Q: What surface of the target, an ACT domain-containing protein from Candidatus Micrarchaeota, does this nanobody cover?

Target: MKELLVLAKDRIGLLADLSYALGQENVNIESISADTMGDKAVIHLVVSDEKKGKEILERRGFIVLSSDAMVVKVIDRPGELAKVARTLSDAKVNIKNVQLVTKERNIALYLFRVDNVKKASSLLKGYM

Starting nanobody: EVQLVESGGGLVQAGGSLRLSCVASGIDFDEDSFAWYRQPPGNERDWVATIFEELTNYADSVKGRFTVSRDNAKNTLYLQMNSLEPEDTATYYCWDQDDQIWGQGTLVTVSS

The predicted pose of the binder on its target:
Amino acid sequence: MKELLVLAKDRIGLLADLSYALGQENVNIESISADTMGDKAVIHLVVSDEKKGKEILERRGFIVLSSDAMVVKVIDRPGELAKVARTLSDAKVNIKNVQLVTKERNIALYLFRVDNVKKASSLLKGYM
Amino acid sequence: EVQLVESGGGLVQAGGSLRLSCVASGIDFDEDSFAWYRQPPGNERDWVATIFEELTNYADSVKGRFTVSRDNAKNTLYLQMNSLEPEDTATYYCWDQDDQIWGQGTLVTVSS
């Protein structure tokens, strides 16, 4: 596993800062993609050394999520989180943990840790 | 003018507790990622904890003992330090990751 998931404020210079931090300690970025969710950025990094990369970014104060994590947008009203959880359980994806990241207006961002991120991501395409 | 000002440091006995504060001005406090670092005497500055929105992360050496939190209404970042050990002795700094601004630091001394 060579993947890192970073959650940060969407700002000018974010990707440059991540690249600089990893490059100073000889961790190559093999691919990078960013998804914007309001004023937040979810950065998916593929790096040459996952463990070293995670340690580097954490020491620089970045929130680095585990490889079994995904960020999900949910309408912030009763029952909506349960619908997401049921979708995953009906497809036999085990939810290890659900954590609120933030709420803004009528949308909540949740961090889901699951046993099959690929399958969960496919099932929840419209929530991401 | 962006400023971060730490307070709450002092002398405490091992096993005790302290709460550090970091008051921010001149920044978008609610949206920024903040971290605590510490510099033990004669050593390099070490990362302690990060907070962004409701997410927090901690260095292994402080997990379960330290809690970072924020009060957006007061533009204030906190570090609650429990079960303090002599190796926690350091100058503690708050840091705004997005603006890359450091506070001046507050000294914590833990005696046996």

A: It covers target strands around L7–K9 and Q99–T102, a helix end at E58–R60 and the following loop. Numbering is sequential along each chain, not an antibody scheme. All structures and binding effects here are computed, with no experimental test.

Q: The first trial makes the binder mutations T50Y, L55N and T56K. In CDR2, T50 hydrogen-bonds to the target's G61 backbone, L55 rests against L7, I63, Q99 and V101, and T56 grazes I63. What happens to affinity?

A: Predicted affinity falls sharply, and no reliable pose emerges. Crowding at 50 or lost hydrophobic packing at 55 could be responsible.

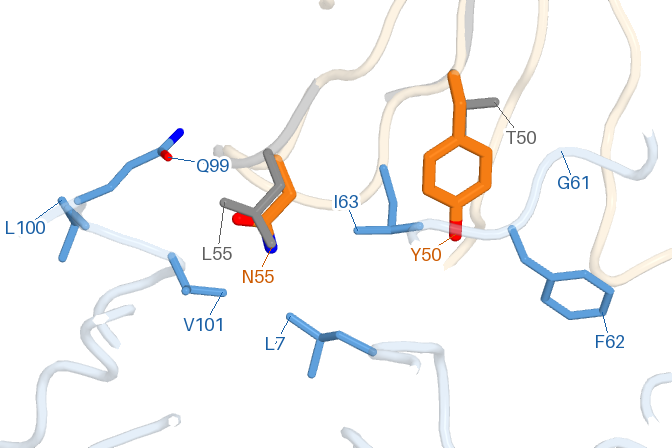
L55N and T50Y overlaid on the earlier pose near L7, G61 and I63, with old side chains gray, new ones orange and target residues blue. Only one of the repeated predictions is pictured each time, with dashes for its possible hydrogen bonds; some don't hold up in repeat predictions, and the text doesn't count them.

Q: Would T50P alone, changing that contact with target G61 and I63, be worth keeping?

A: No, predicted binding declines steeply, leaving the pose uncertain. Proline lacks threonine's hydroxyl and may also distort the binder's strand.

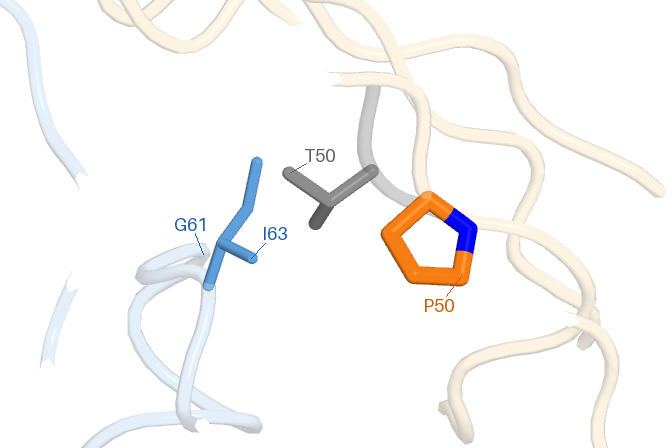
T50P beside target G61 and I63.

Q: Should I worry about D32N, T50I, N57L and D98Y? Besides T50's bond, they affect salt bridges from D32 to target K9 and D98 to R11, and N57's hydrogen bond to E58.

A: Yes, binding is predicted to worsen greatly, with no dependable pose. Several polar contacts are at stake, so blame is unclear.

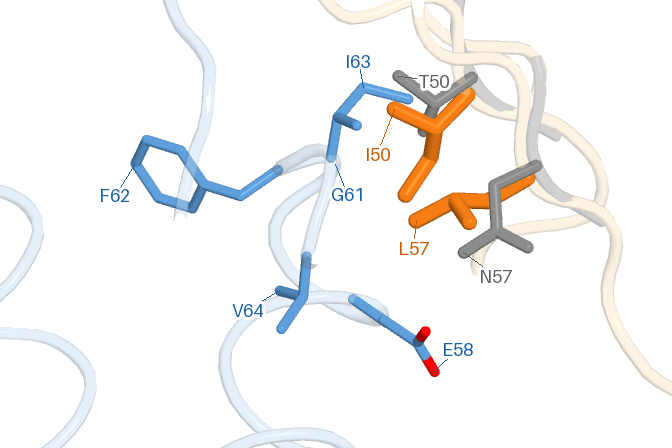
N57L and T50I overlaid on the earlier pose near target E58, G61 and I63.

Q: What do D28G, E31D, L55D and N57K do? In CDR1, D28 brushes target K9 and E31 salt-bridges it; L55 covers the L7 patch and N57 bonds to E58.

A: They greatly reduce predicted affinity, and the pose is unresolved. Burying aspartate against a largely hydrophobic patch is one plausible cost.

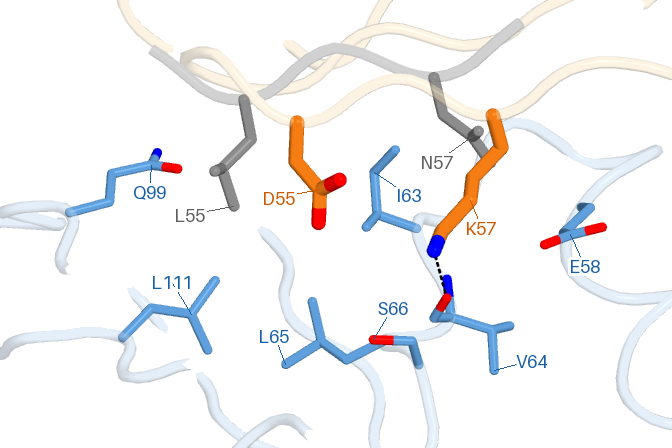
L55D and N57K near target E58, I63 and Q99.

Q: T56 only skims target I63. Is T56P worth adopting?

A: No, modelled binding declines. Proline still skims I63, but binder F52 loses its packing on K9 and L55 on V101, while they gain I63 and L111. The rigid backbone probably shifts its neighbors.

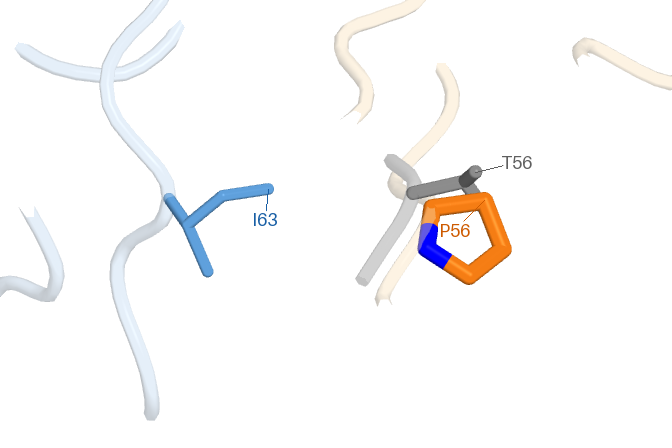
T56P beside target I63.

Q: Might D28E, D32E and T56D wreck binding? D28 grazes target K9, D32 salt-bridges it, and T56 grazes I63.

A: No, predicted binding stays about level, and the starting design remains the current lead. E28 has no steady contact, but E32 keeps the bridge, suggesting K9 accepts either acid there.

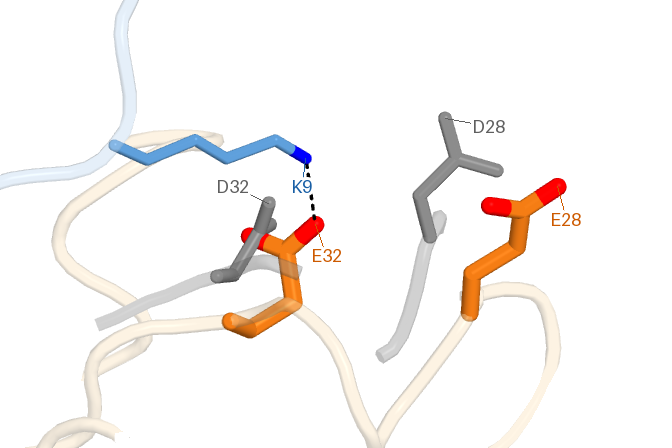
D32E and D28E near target K9.

Q: How do E31Y, L55M, N57T and D98E affect affinity? The originals contact target K9, the L7 patch, E58 and R11, respectively.

A: They leave predicted affinity about the same and aren't kept. The bridges from 31 and 98 vanish, and T57 trades E58 for I63. M55 retains leucine's partners, so a similarly sized hydrophobic residue apparently serves.

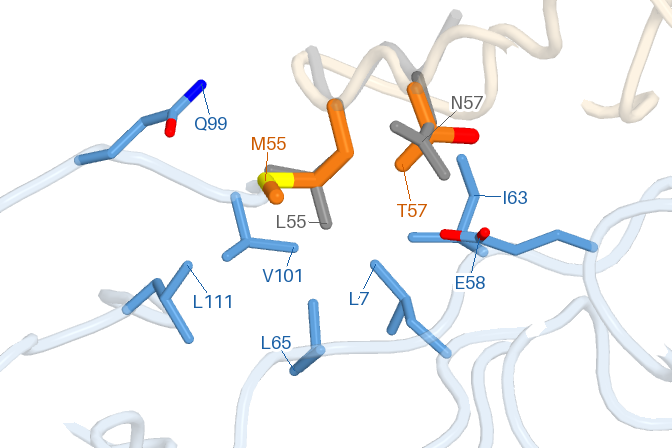
L55M and N57T near target L7, E58, I63 and V101.

Q: Would D32R, F52V and E53N be worth keeping? D32 pairs with target K9, F52 lies against L7, A8, K9 and K40, and E53 salt-bridges K40 and hydrogen-bonds to T102.

A: No, predicted binding drops heavily, without a trustworthy pose. Arginine may repel K9, and valine probably cannot cover what the ring did.

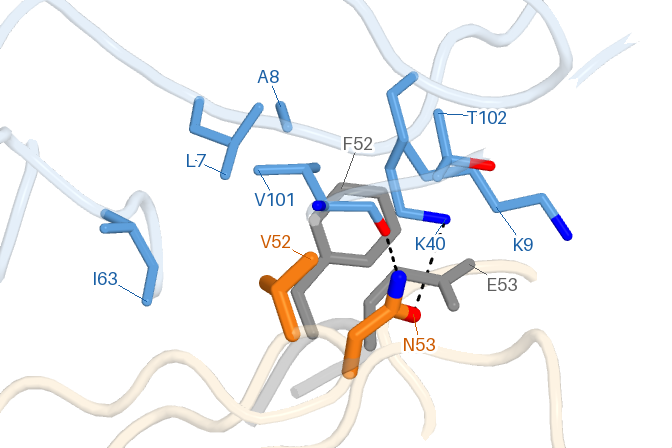
F52V and E53N near target L7, K9, K40 and T102.

Q: N57 hydrogen-bonds to target E58. Should N57Q worry me?

A: No, it is predicted to enhance binding, and this becomes the current lead. Q57 gives up E58, packs against I63 and bonds to the V64 backbone, which its extra methylene likely brings within reach. Binder F52 also gains I63.

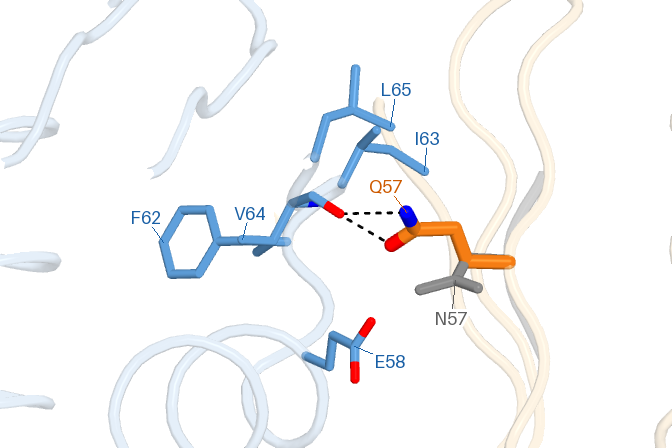
N57Q near target E58, I63 and V64.

Q: What about affinity with E31D, D32E and F52I? Both acids contact target K9, while F52 spans L7–K9, K40 and I63.

A: Predicted affinity is much lower. Both acids still reach K9, but I52 keeps only K40 and I63, and binder E53 and E54 lose hydrogen bonds to T102 and V101. Removing the ring may unseat CDR2.

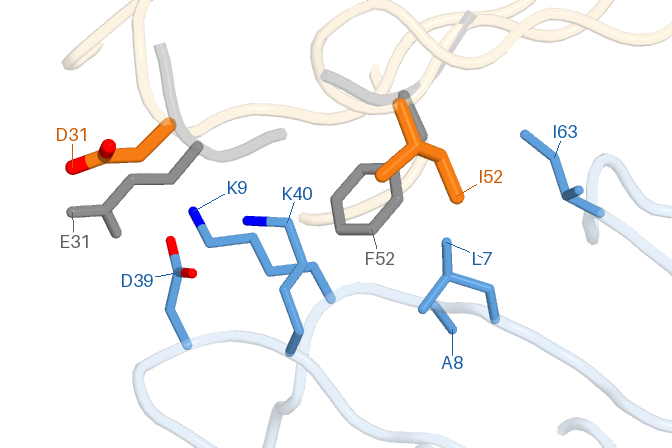
F52I and E31D near target L7, K9 and K40.

Q: Are F34L, E54R and Q97L worth adopting? F34 has no steady target contact, and E54 bonds through its backbone to Q99 and V101. In CDR3, Q97 touches F62 and bonds to the R60 and G61 backbone.

A: Yes, predicted binding improves, and all three join the current lead. L34 stays out of contact, R54 keeps the backbone bonds, and L97 retains only F62. Leucine may suit that aromatic neighbor, but the contacts don't explain the gain.

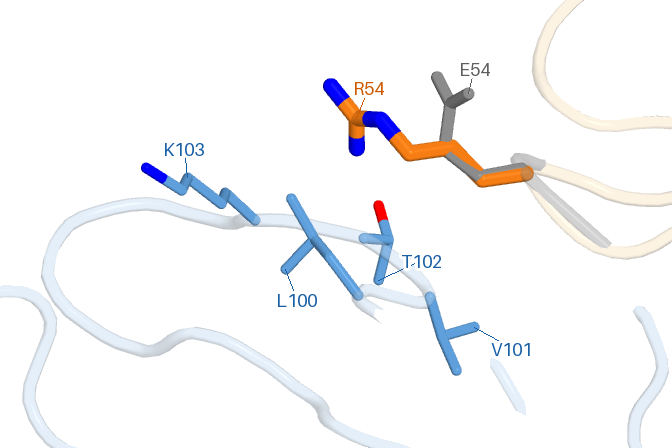
E54R beside target L100, V101 and T102.

Q: Could T50G, R54V and T56Y wreck things? T50 bonds to target G61, R54 runs along Q99–V101, and T56 brushes I63.

A: Yes, predicted binding is far weaker, with no credible pose. Losing T50's hydroxyl and packing is a likely contributor, though not isolated here.

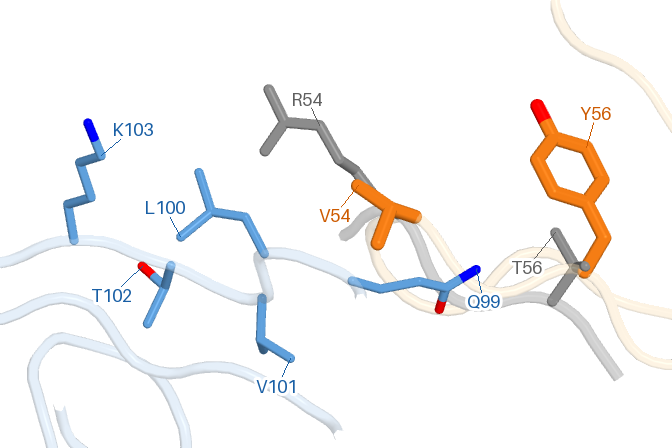
R54V and T56Y near target Q99, L100 and V101.

Q: What do E53V, T56V, Q57V and L97Q do? E53 engages target K40, V101 and T102, T56 grazes I63, Q57 bonds to V64, and L97 touches F62.

A: They cut predicted affinity sharply. Q97 recovers its hydrogen bonds, but V53 keeps only K40, V57 cannot bond to V64, and binder R54 loses its V101 bond. The valines may lack the reach to hold CDR2 down.

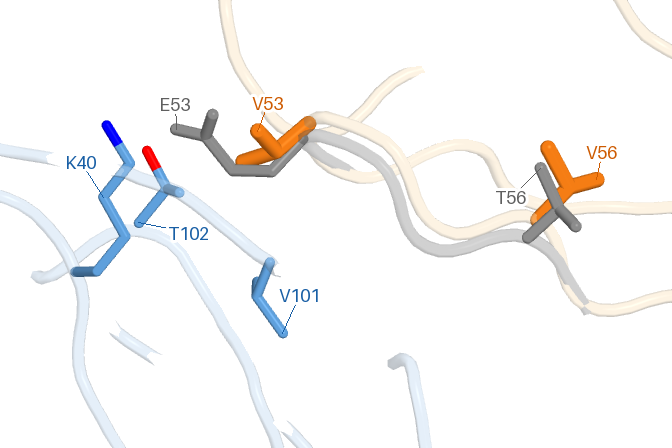
E53V and T56V near target K40, V101 and T102.

Q: F52 packs against target L7–K9, K40 and I63. Is F52Y worth keeping?

A: Not especially; predicted binding barely changes, so the current lead stands. Tyrosine adds hydrogen bonds to the A8 and K9 backbone but loses K40 and I63, perhaps an even trade.

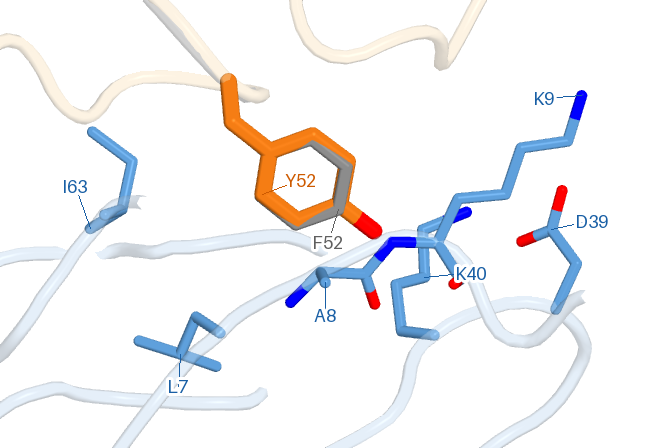
F52Y near target A8, K9, K40 and I63.

Q: Should I fear E31R, S33N and Q57V? E31 sits near the like-charged target D39, S33 grazes G61, and Q57 holds I63 and V64.

A: Yes, binding is predicted to worsen greatly. R31 finds no steady partner, N33 grazes K9, and V57 keeps only I63. The pose shifts, loosening framework Y37 and W47 from target R59; losing the V64 bond may contribute.

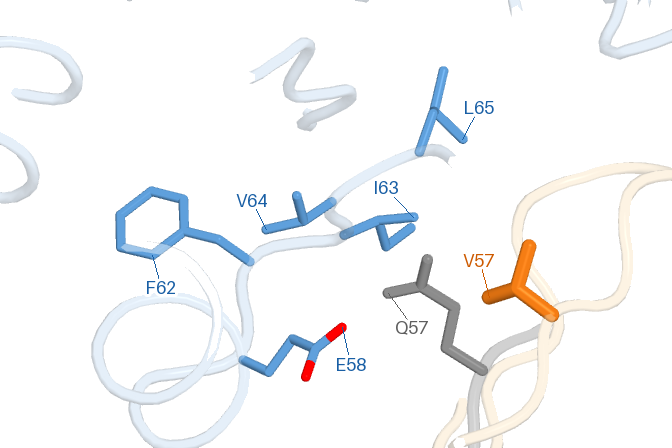
Q57V near target I63 and V64.

Q: What does T56K alone do, given threonine's faint contact with target I63?

A: It leaves predicted affinity essentially alone and isn't kept. Lysine makes no steady contact and probably faces solvent, so the first trial's decline more likely came from positions 50 or 55.

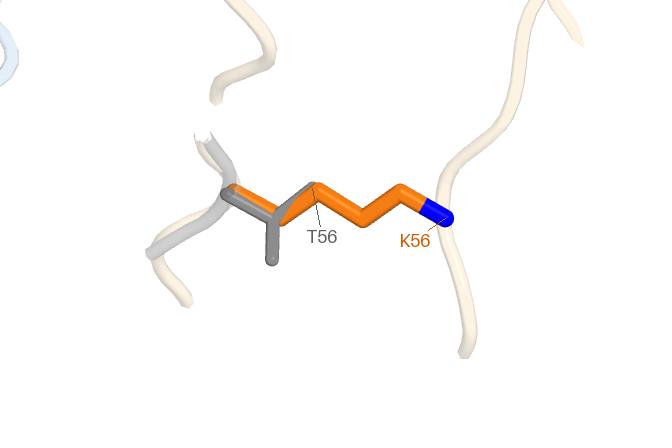
T56K, with no target residue close enough to draw.

Q: Would S33D, T50H, L55A and L97I be worth adopting? S33 grazes target G61, T50 bonds to it, L55 covers the L7 patch, and L97 touches F62.

A: No, modelled binding declines severely and no convincing pose appears. Histidine may crowd G61, while alanine probably leaves a gap.

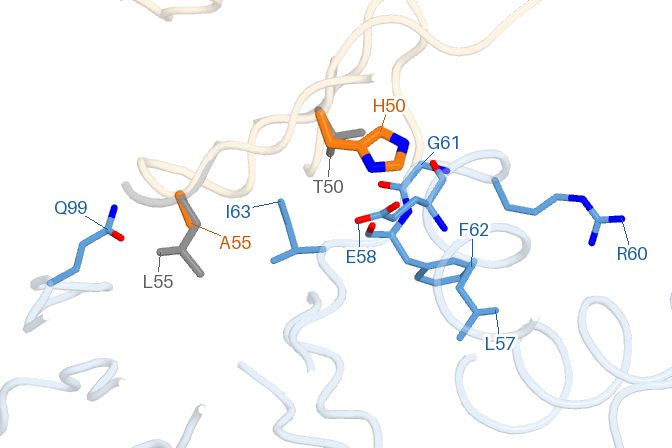
L55A and T50H overlaid on the earlier pose near target G61, I63 and Q99.

Q: Might E31G, D32N, F52Y and E53L wreck binding? E31 neighbors target D39, D32 and E53 salt-bridge K9 and K40, and F52 covers L7–K9.

A: No, predicted binding improves, making this the current lead. N32 hydrogen-bonds to K9, binder D28 takes over the salt bridge, Y52 bonds to the A8 and K9 backbone, and L53 packs against K40, V101 and T102. Hydrophobic packing at 53 or less repulsion at 31 may help, although D28 now sits near D39. F52Y alone was neutral, and no single mutation can be credited.

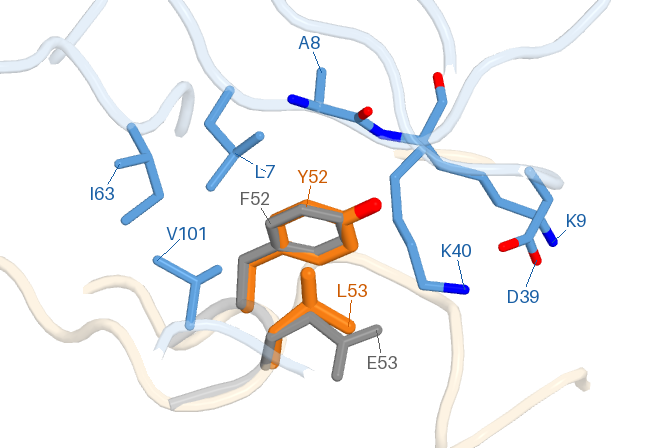
F52Y and E53L near target A8, K9, K40 and V101.

Q: What do N32G, Y52K and R54K do to affinity? N32 bonds to target K9, Y52 to the A8 and K9 backbone, and R54 lies along Q99–V101.

A: They reduce predicted affinity greatly, leaving no reliable pose. Lysine at 52 removes the ring and may be repelled by K9 and K40.

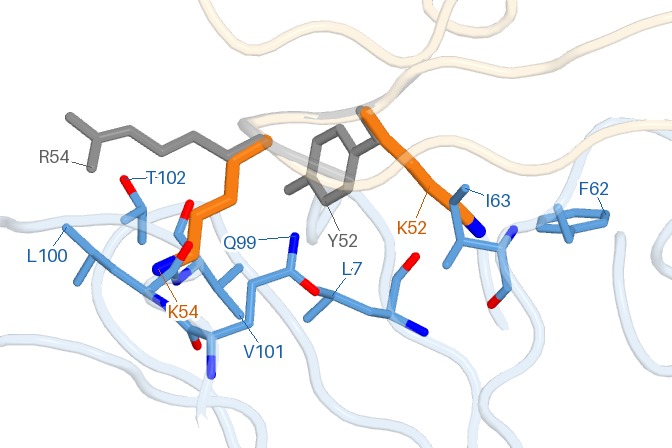
Y52K and R54K overlaid on the earlier pose near target L7, Q99 and V101.

Q: Which design comes out best?

A: The one carrying E31G, D32N, F34L, F52Y, E53L, E54R, N57Q and Q97L. It is predicted to bind far better than the start, with a confidently modelled interface.

Final nanobody: EVQLVESGGGLVQAGGSLRLSCVASGIDFDGNSLAWYRQPPGNERDWVATIYLRLTQYADSVKGRFTVSRDNAKNTLYLQMNSLEPEDTATYYCWDLDDQIWGQGTLVTVSS

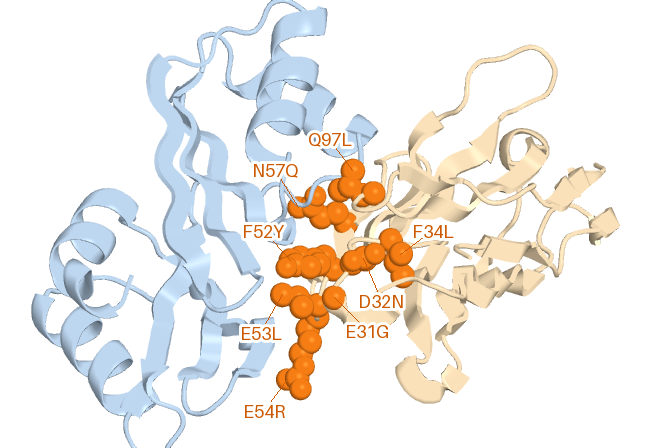
The final complex, with the target pale blue, the binder pale orange and changed side chains as orange spheres.

Q: What does this target want from a binder?

A: The predictions favor an interface centered on CDR2: threonine at 50 against target G61, an aromatic ring at 52 over L7–K9, leucine or methionine at 55, and glutamine at 57 reaching V64. Glutamate or leucine suits 53, while 54 meets the target's strand through its backbone. Around these, binder Y37 and W47 cover target R59, L97 meets F62, and acidic or polar residues face K9 and R11.

They disfavor proline at 50 or 56. Mostly from combined mutations, they also argue against otherwise replacing T50, removing the ring at 52, putting small or polar residues at 55, using valine at 57, and placing positive charges near target K9.